Fitting a minibinder to a mixed surface on glutathione peroxidase

This site on glutathione peroxidase asks a binder to handle several kinds of chemistry at once. A helix presents acidic, greasy and hydrogen-bonding groups side by side, a nearby loop carries a lysine, and another patch mixes arginines with a tryptophan. Covering the polar groups means replacing the water they lose. All structures and binding outcomes here are computed, not measured.

The target sequence: MQPSITDIPVKRIDGASSTLDDFSGQVMLIVNVASKCGLTPQYEGLEALQQHYAGRGFTVLGFPANDFGAQEPGTDDEIQAFCTTNYGVDFPMFSKIVVTGEHKHPLYRVLTQAAPSTPGRERMEERLRGRGRTPTSPPEVLWNFEKFLVGRDGRVVARFAPDTKPDDPELIEAIERALLA

The starting binder, 93 residues long: DKEIIIINVLFEEDSVEEEIKALEEILEILKKNPEFKDAPNVISFYLKDDPNVPLPGLGAMSIEELEEIIEKLKAAPEAKTPADSHRLIYGDV

In silico complex, binder last:
């Protein structure tokens, strides 16, 4: 039985201490995000998911991370200002965390242990190598905008590679299934 | 505690030429106002006729980063739209 994420301590991007129990009973799409990444335009699609699904017990949860290419160097205040003004983000955003390696946040320890890899990983590794980046190894998060879908019971039900867009049919189908469970 | 300067830029059309002009004007303002020189800034781009459709924006920028971006955009005439400029600045990863 995989552990539930709901008791894991987190900090909102405005500094408030919390746990993911605030979102208990909702389907959660957990995404590590960055402001200076080629994939940053995905914020638009993530906000569209929030607008479309929030009334059905769904939320996106954004966790800024600077692990990949140093593409999130800003403070929490700068990150919050960026995503709200540039992309209209109104889904929950959290304080910047570490998502890879020995010191990764407990949330990402649970997420990556529950879903150690994703079918799209090889495609994204090839893309990263083509841009001179060195991909991480499973179960580590691969890049900015990797996505974990968590069901209403707080258990991970799917993981999607960074290049899976928020409007990808497989992602949408997974969200719909999780909402009906 | 620290002030964040938010700069909203409205374009008549989504062109890199308008983006460069706006960035140069922003750069001039930041340089002329010492109280803004070290303040982080967030620059957002919008179409004037459809301001609800955001264009790819820039993260928080220093004056030095902004100068480098302007130079890069001027050197790459193949970039025609703000989406092209975002790809030039940040790539596709």
């Amino acid at each position: 039985m995989q552990p539930s994420i709901t008791d894991i301590p987190v900090k909102r991007i405005d500094g408030a201490s919390s746990t993911l129990d605030d979102f208990s009973g909702q389907v959660m799409l957990i995404v590590n995000v960055a402001s200076k990444c080629g994939l940053t335009p995905q914020y638009e699609g993530l906000e569209a998911l929030q607008q479309h699904y929030a009334g059905r017990g769904f939320t996106v949860l954004g966790f800024p991370a600077n692990d990949f290419g140093a593409q999130e160097p800003g403070t929490d205040d700068e990150i919050q200002a960026f995503c709200t003004t540039n992309y209209g983000v109104d889904f929950p955003m959290f304080s910047k965390i570490v998502v890879t390696g020995e010191h990764k946040h407990p949330l990402y320890r649970v997420l990556t242990q529950a879903a150690p890899s994703t079918p799209g990983r090889e495609r994204m590794e090839e893309r990263l190598r083509g841009r001179g980046r060195t991909p991480t190894s499973p179960p580590e998060v691969l890049w900015n905008f990797e996505k974990f879908l968590v069901g209403r019971d707080g258990r991970v039900v799917a993981r999607f590679a960074p290049d899976t867009k928020p409007d990808d049919p497989e992602l949408i189908e997974a969200i719909e299934r999780a909402l009906l469970a | 505690d620290k002030e964040i300067i938010i700069i909203n830029v409205l374009f008549e059309e989504d062109s890199v030429e308008e983006e460069i002009k706006a960035l140069e004007e922003i750069l001039e303002i930041l340089k002329k106002n010492p109280e803004f020189k070290d303040a982080p800034n967030v620059i957002s781009f919008y179409l004037k006729d459809d301001p609800n459709v955001p264009l790819p924006g820039l993260g928080a920028m220093s004056i030095e980063e902004l100068e480098e971006i302007i130079e890069k955009l001027k050197a790459a005439p193949e970039a025609k739209t703000p989406a092209d400029s975002h790809r030039l600045i940040y790539g596709d990863v």

Each round mutates the best design so far, called the reference, and is compared with it.

Round 1 changes P to K at position 54 and G to A at position 59. These binder loop residues respectively rest against target N86 and graze target K36 and F82. The variant is a keeper, predicted to bind far better, and becomes the reference. The lysine hydrogen bonds to the backbone of target T85, and the alanine nestles against target S35, K36 and F82. Either mutation could explain the gain.

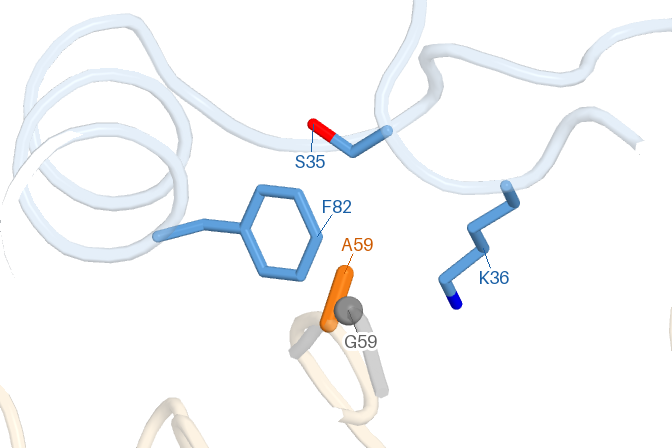
G to A at position 59, with the old side chain in gray, the new in orange and target S35, K36 and F82 in blue. In every panel, a dashed line is a polar contact in that particular model; only those that persist from model to model count as bonds in the text.

Round 2 changes P to R at position 40, a loop residue touching target E78, and S to A at position 44, a strand residue hydrogen bonded to target N86. In simulations, the variant binds far less favorably than the reference. It cannot be placed reliably on the target, so there are no contacts to explain why.

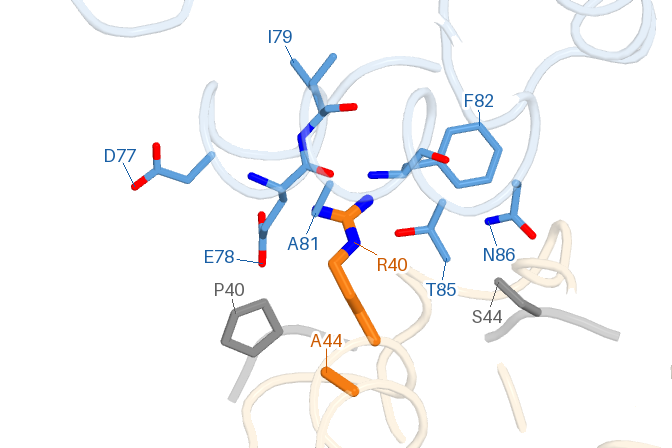
P to R at position 40 and S to A at position 44, overlaid on the earlier pose near target E78, T85 and N86.

Round 3 changes D to P at position 92, in the binder's tail. The aspartate makes a backbone hydrogen bond to target R127 and a salt bridge to target R131. With proline introduced, predicted binding is weakened. Proline only leans on R131, and binder V93 loses several contacts. This arginine patch probably prefers a negative charge, though proline may also distort the tail.

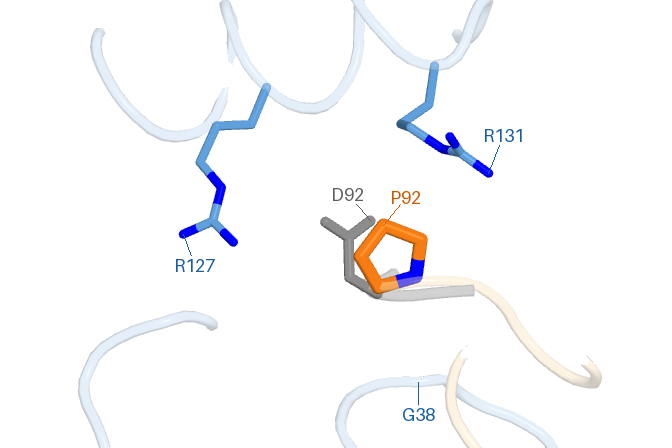
D to P at position 92, with target G38, R127 and R131.

Round 4 changes K to E at position 54 and A to M at position 60. The lysine bonds to target T85, while the loop alanine touches target E78 and bonds through its backbone to target K36. Modelled binding deteriorates. Methionine adds packing around target P73, but glutamate loses the T85 bond and approaches target E44. Charge repulsion is a plausible cause, although neither mutation is tested alone.

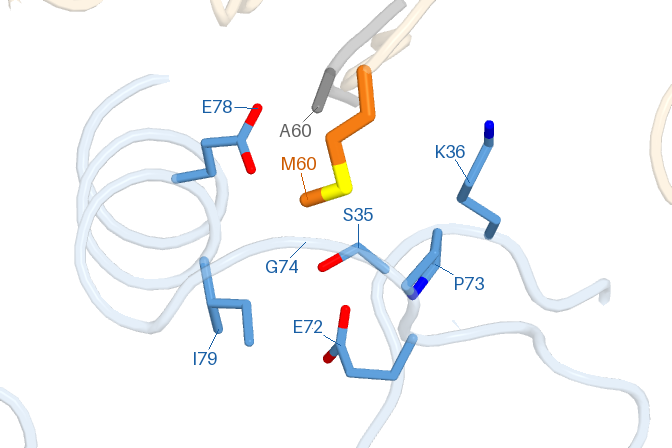
A to M at position 60, with target K36, P73, G74, E78 and I79.

Round 5 changes L to Y at position 58, a loop residue that only brushes target F82 and N86. The variant wins on predicted affinity by a wide margin and becomes the reference. Tyrosine's contact is just as light, but binder I6 now touches target T85, and binder I43 gains a backbone hydrogen bond to target N86. The benefit may be indirect, through better seating of the binder's strands.

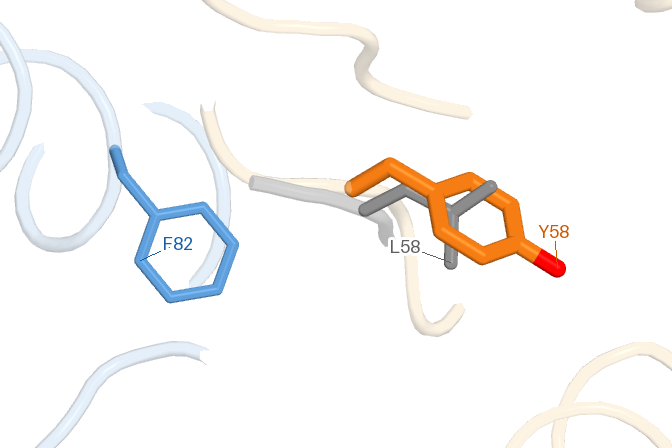
L to Y at position 58, with target F82.

Round 6 changes L to Y at position 55, a loop residue grazing target N86. This one is dropped, as it is predicted to bind far worse. Tyrosine grazes the same residue, so the contacts leave the loss unexplained.

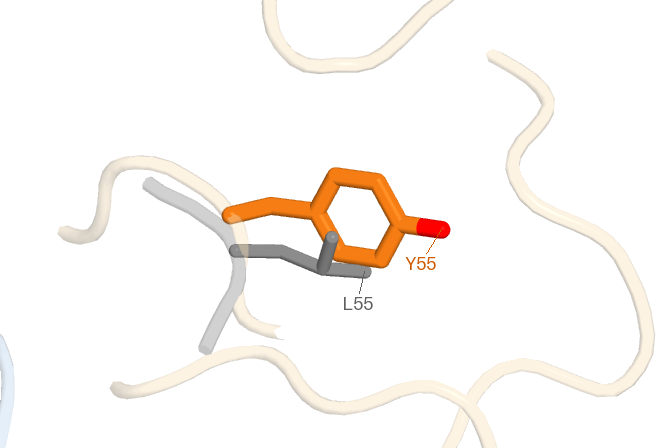
L to Y at position 55, with no target residue near enough to draw.

Round 7 changes N to L at position 41, a loop residue with no lasting target contact. In simulations, the variant binds about as favorably as the reference, which stays. Leucine also remains clear of the target. Binder K54 loses its bond to target T85 while binder D92 gains a salt bridge to target R127, and these shifts may cancel.

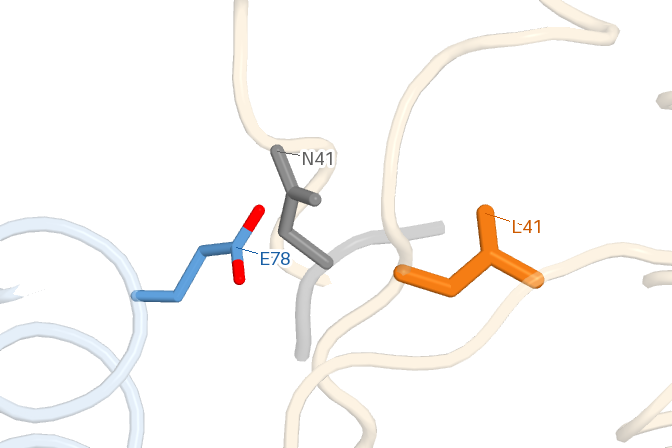
N to L at position 41, with target E78.

Round 8 changes V to A at position 16, in the binder's first helix and off the interface. With alanine in place, predicted binding is essentially unchanged, and the mutation is not kept. Alanine makes no steady contact either, which probably explains the indifference.

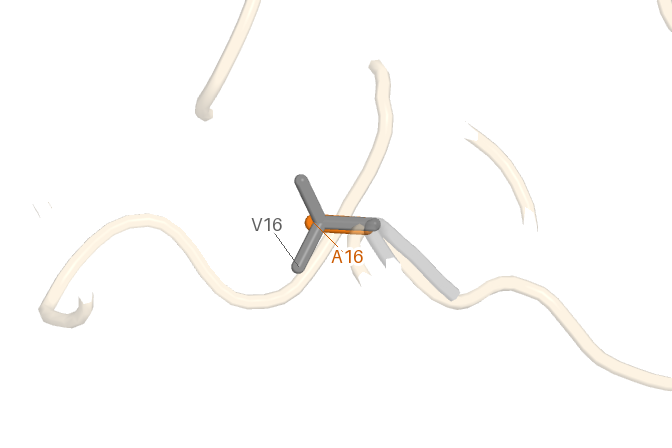
V to A at position 16, with no target residue near enough to draw.

Round 9 changes Y to R at position 58, where tyrosine skims target F82 and N86. Computed binding deteriorates sharply. Arginine skims the same residues, while contacts shift around binder H86 and Y90. Since tyrosine outperforms both leucine and arginine, its ring may help shape the loop.

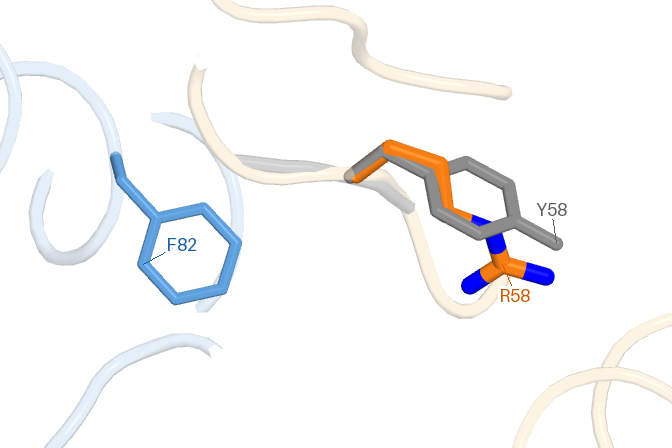
Y to R at position 58, with target F82.

Round 10 changes I to E at position 6, a strand residue against target T85, and P to R at position 40, which now lacks a steady contact. The variant ties on predicted affinity, so the reference stands. Glutamate lies against target A81 and T85. Arginine forms a salt bridge with target E78 but also nears target K36, so attraction and repulsion may offset each other.

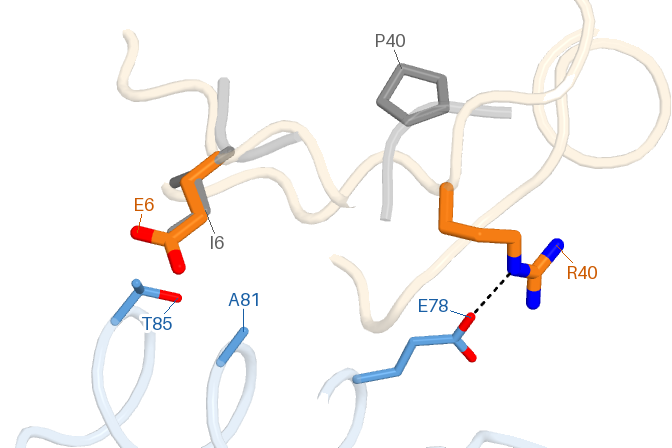
I to E at position 6 and P to R at position 40, with target E78, A81 and T85.

Round 11 changes G to Y at position 57, where the loop backbone hydrogen bonds to target N86. The variant is expected to bind far worse and is discarded. Tyrosine bonds to the backbone of N86 and touches target Y87, but binder I43 loses its N86 bond. The added bulk may unseat that strand.

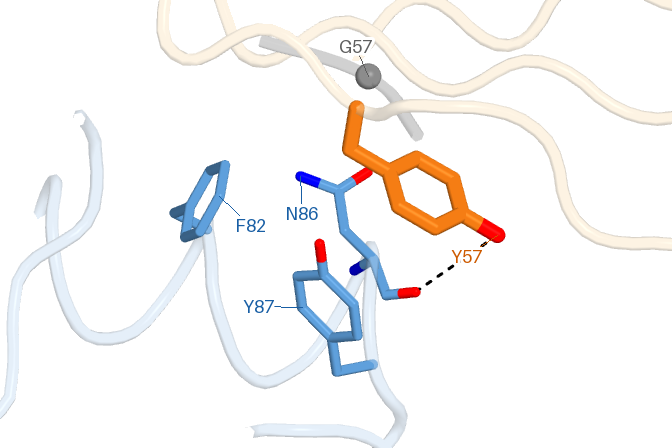
G to Y at position 57, with target F82, N86 and Y87.

Round 12 changes Y to V at position 90, where the binder's third helix lies against target K36. The simulated complex is far less favorable than the reference. Valine touches target K36 and C37, but binder H86 leaves target G38. A short, branched side chain may cover the lysine less well than a ring, and it generally suits helices less.

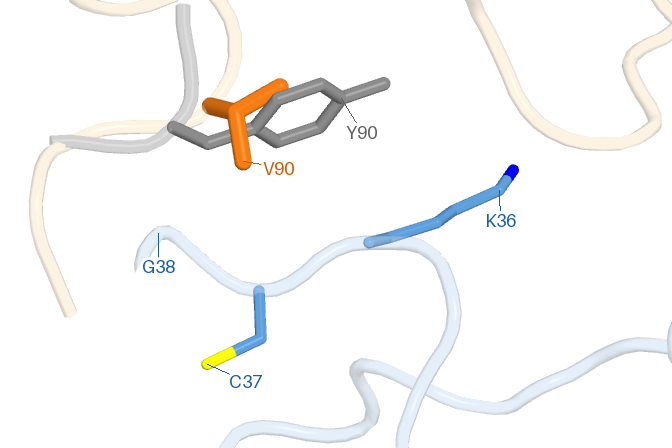
Y to V at position 90, with target K36, C37 and G38.

Round 13 changes E to Q at position 19, a helix residue off the interface, and S to A at position 44, now hydrogen bonded to target T85 and N86. With both introduced, predicted binding is greatly weakened. Glutamine stays off the target, alanine cannot make the serine's bonds, and binder I43 loses its N86 bond. The missing hydroxyl is the likeliest cause here and in round 2, though it is never removed alone.

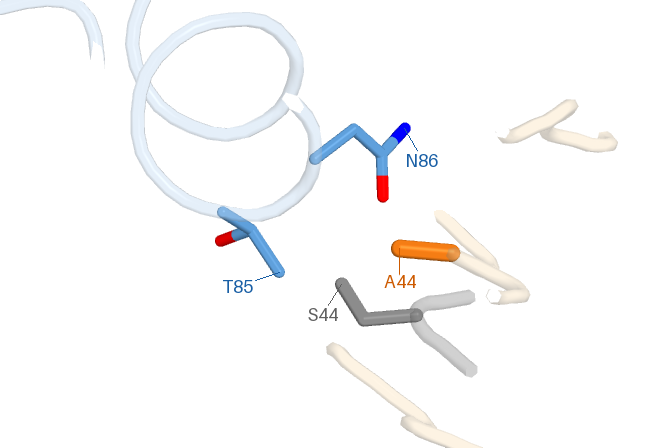
S to A at position 44, with target T85 and N86.

Round 14 changes N to I at position 41, where asparagine has no stable target contact. Modelled binding deteriorates severely. Isoleucine has none either, but binder I43 and K54 lose their bonds to target N86 and T85. Because leucine is tolerated, the trouble may be isoleucine's branch next to the backbone.

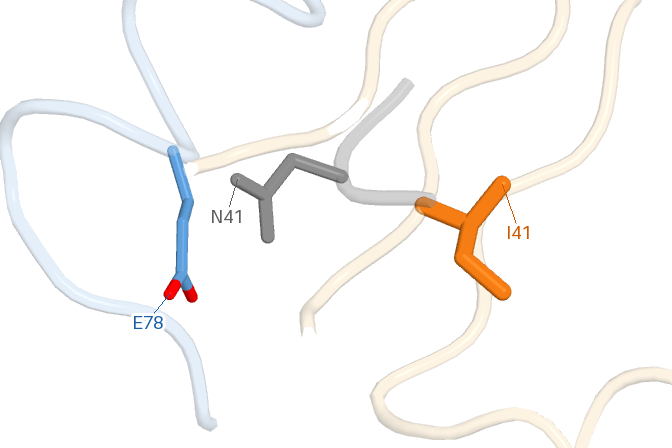
N to I at position 41, with target E78.

Round 15 changes K to P at position 54 and A to G at position 59, restoring the starting residues. The lysine bonds to target T85, and the alanine touches target K36 and F82. Against the reference, the variant loses on predicted affinity. Proline returns to target N86, glycine hardly reaches F82, and binder I43 loses its N86 bond. The pair from round 1 evidently still helps alongside binder Y58.

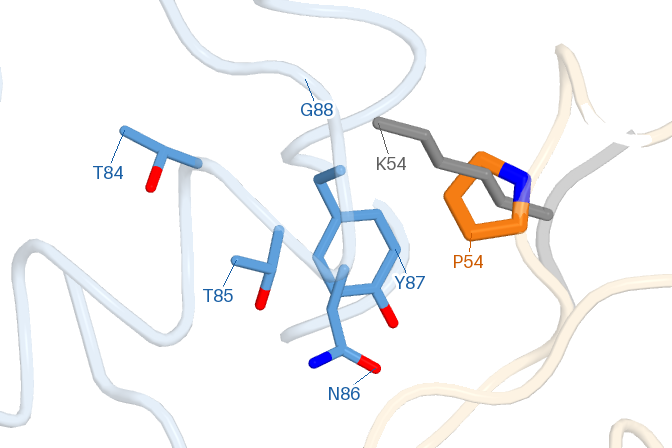
K to P at position 54, with target T85, N86 and Y87.

Round 16 changes G to L at position 57, the glycine whose backbone bonds to target N86. This variant is dropped, with far worse predicted binding. Leucine scarcely meets N86, and the backbone bonds from binder positions 57 and 43 both vanish. As with tyrosine, the loop seems to need glycine's small size or flexibility.

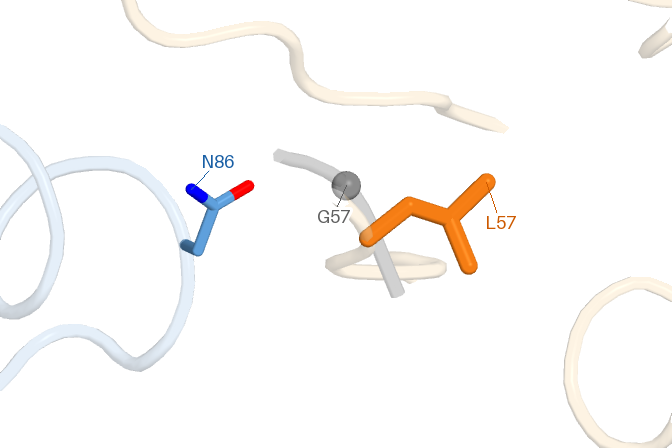
G to L at position 57, with target N86.

Round 17 changes A to L at position 60, which touches target E78 and makes a backbone bond to target K36. In simulations, the variant binds about as well as the reference and is not carried forward. Leucine keeps those contacts and reaches target P73, but binder I6 and K54 lose their hold on target T85, perhaps offsetting the extra packing.

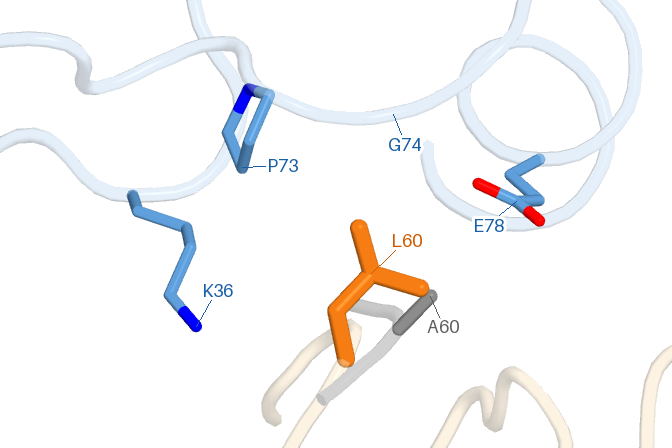
A to L at position 60, with target K36, P73, G74 and E78.

The best design comes from round 5 and carries P to K at position 54, L to Y at position 58 and G to A at position 59. It is predicted to bind far better than the start, with a confidently modelled interface.

Its sequence: DKEIIIINVLFEEDSVEEEIKALEEILEILKKNPEFKDAPNVISFYLKDDPNVKLPGYAAMSIEELEEIIEKLKAAPEAKTPADSHRLIYGDV

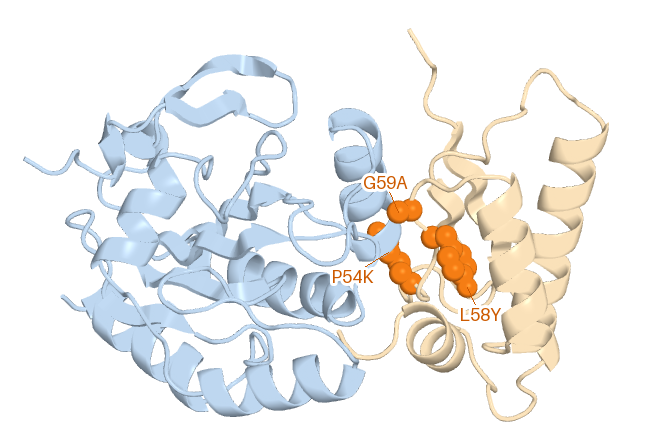
The final complex, with the target in pale blue, the binder in pale orange and the side chains that differ from the start as orange spheres.

The predictions favor a binder that surrounds target T85 and N86 with hydrogen bonds. These come from the hydroxyls of binder S44 and Y46, from binder K54, and from the backbone at binder I43 and G57. Every variant seen to lose the I43 bond is predicted to bind worse. Alongside this network, the nonpolar binder residues I4, I6, V42 and A59 cover the target helix around A81 and F82. Tyrosine is the favored residue at binder position 58, despite its light contact.

Target K36 is met by an acid at binder position 65, the backbone at 60 and an aromatic ring at 90, while binder H86 covers target G38 and P41. The arginine patch appears to prefer an acid at binder position 92, with nonpolar V93 tucked against target L128 and W143.

On the binder, the predictions argue against bulk at 57, tyrosine at 55, arginine at 58, isoleucine at 41, valine at 90 and proline at 92. Less directly, they disfavor an acid at 54 or losing the hydroxyl at 44. Extra packing at 60 brings no predicted gain, so new contacts look less valuable than keeping the hydrogen bond network intact.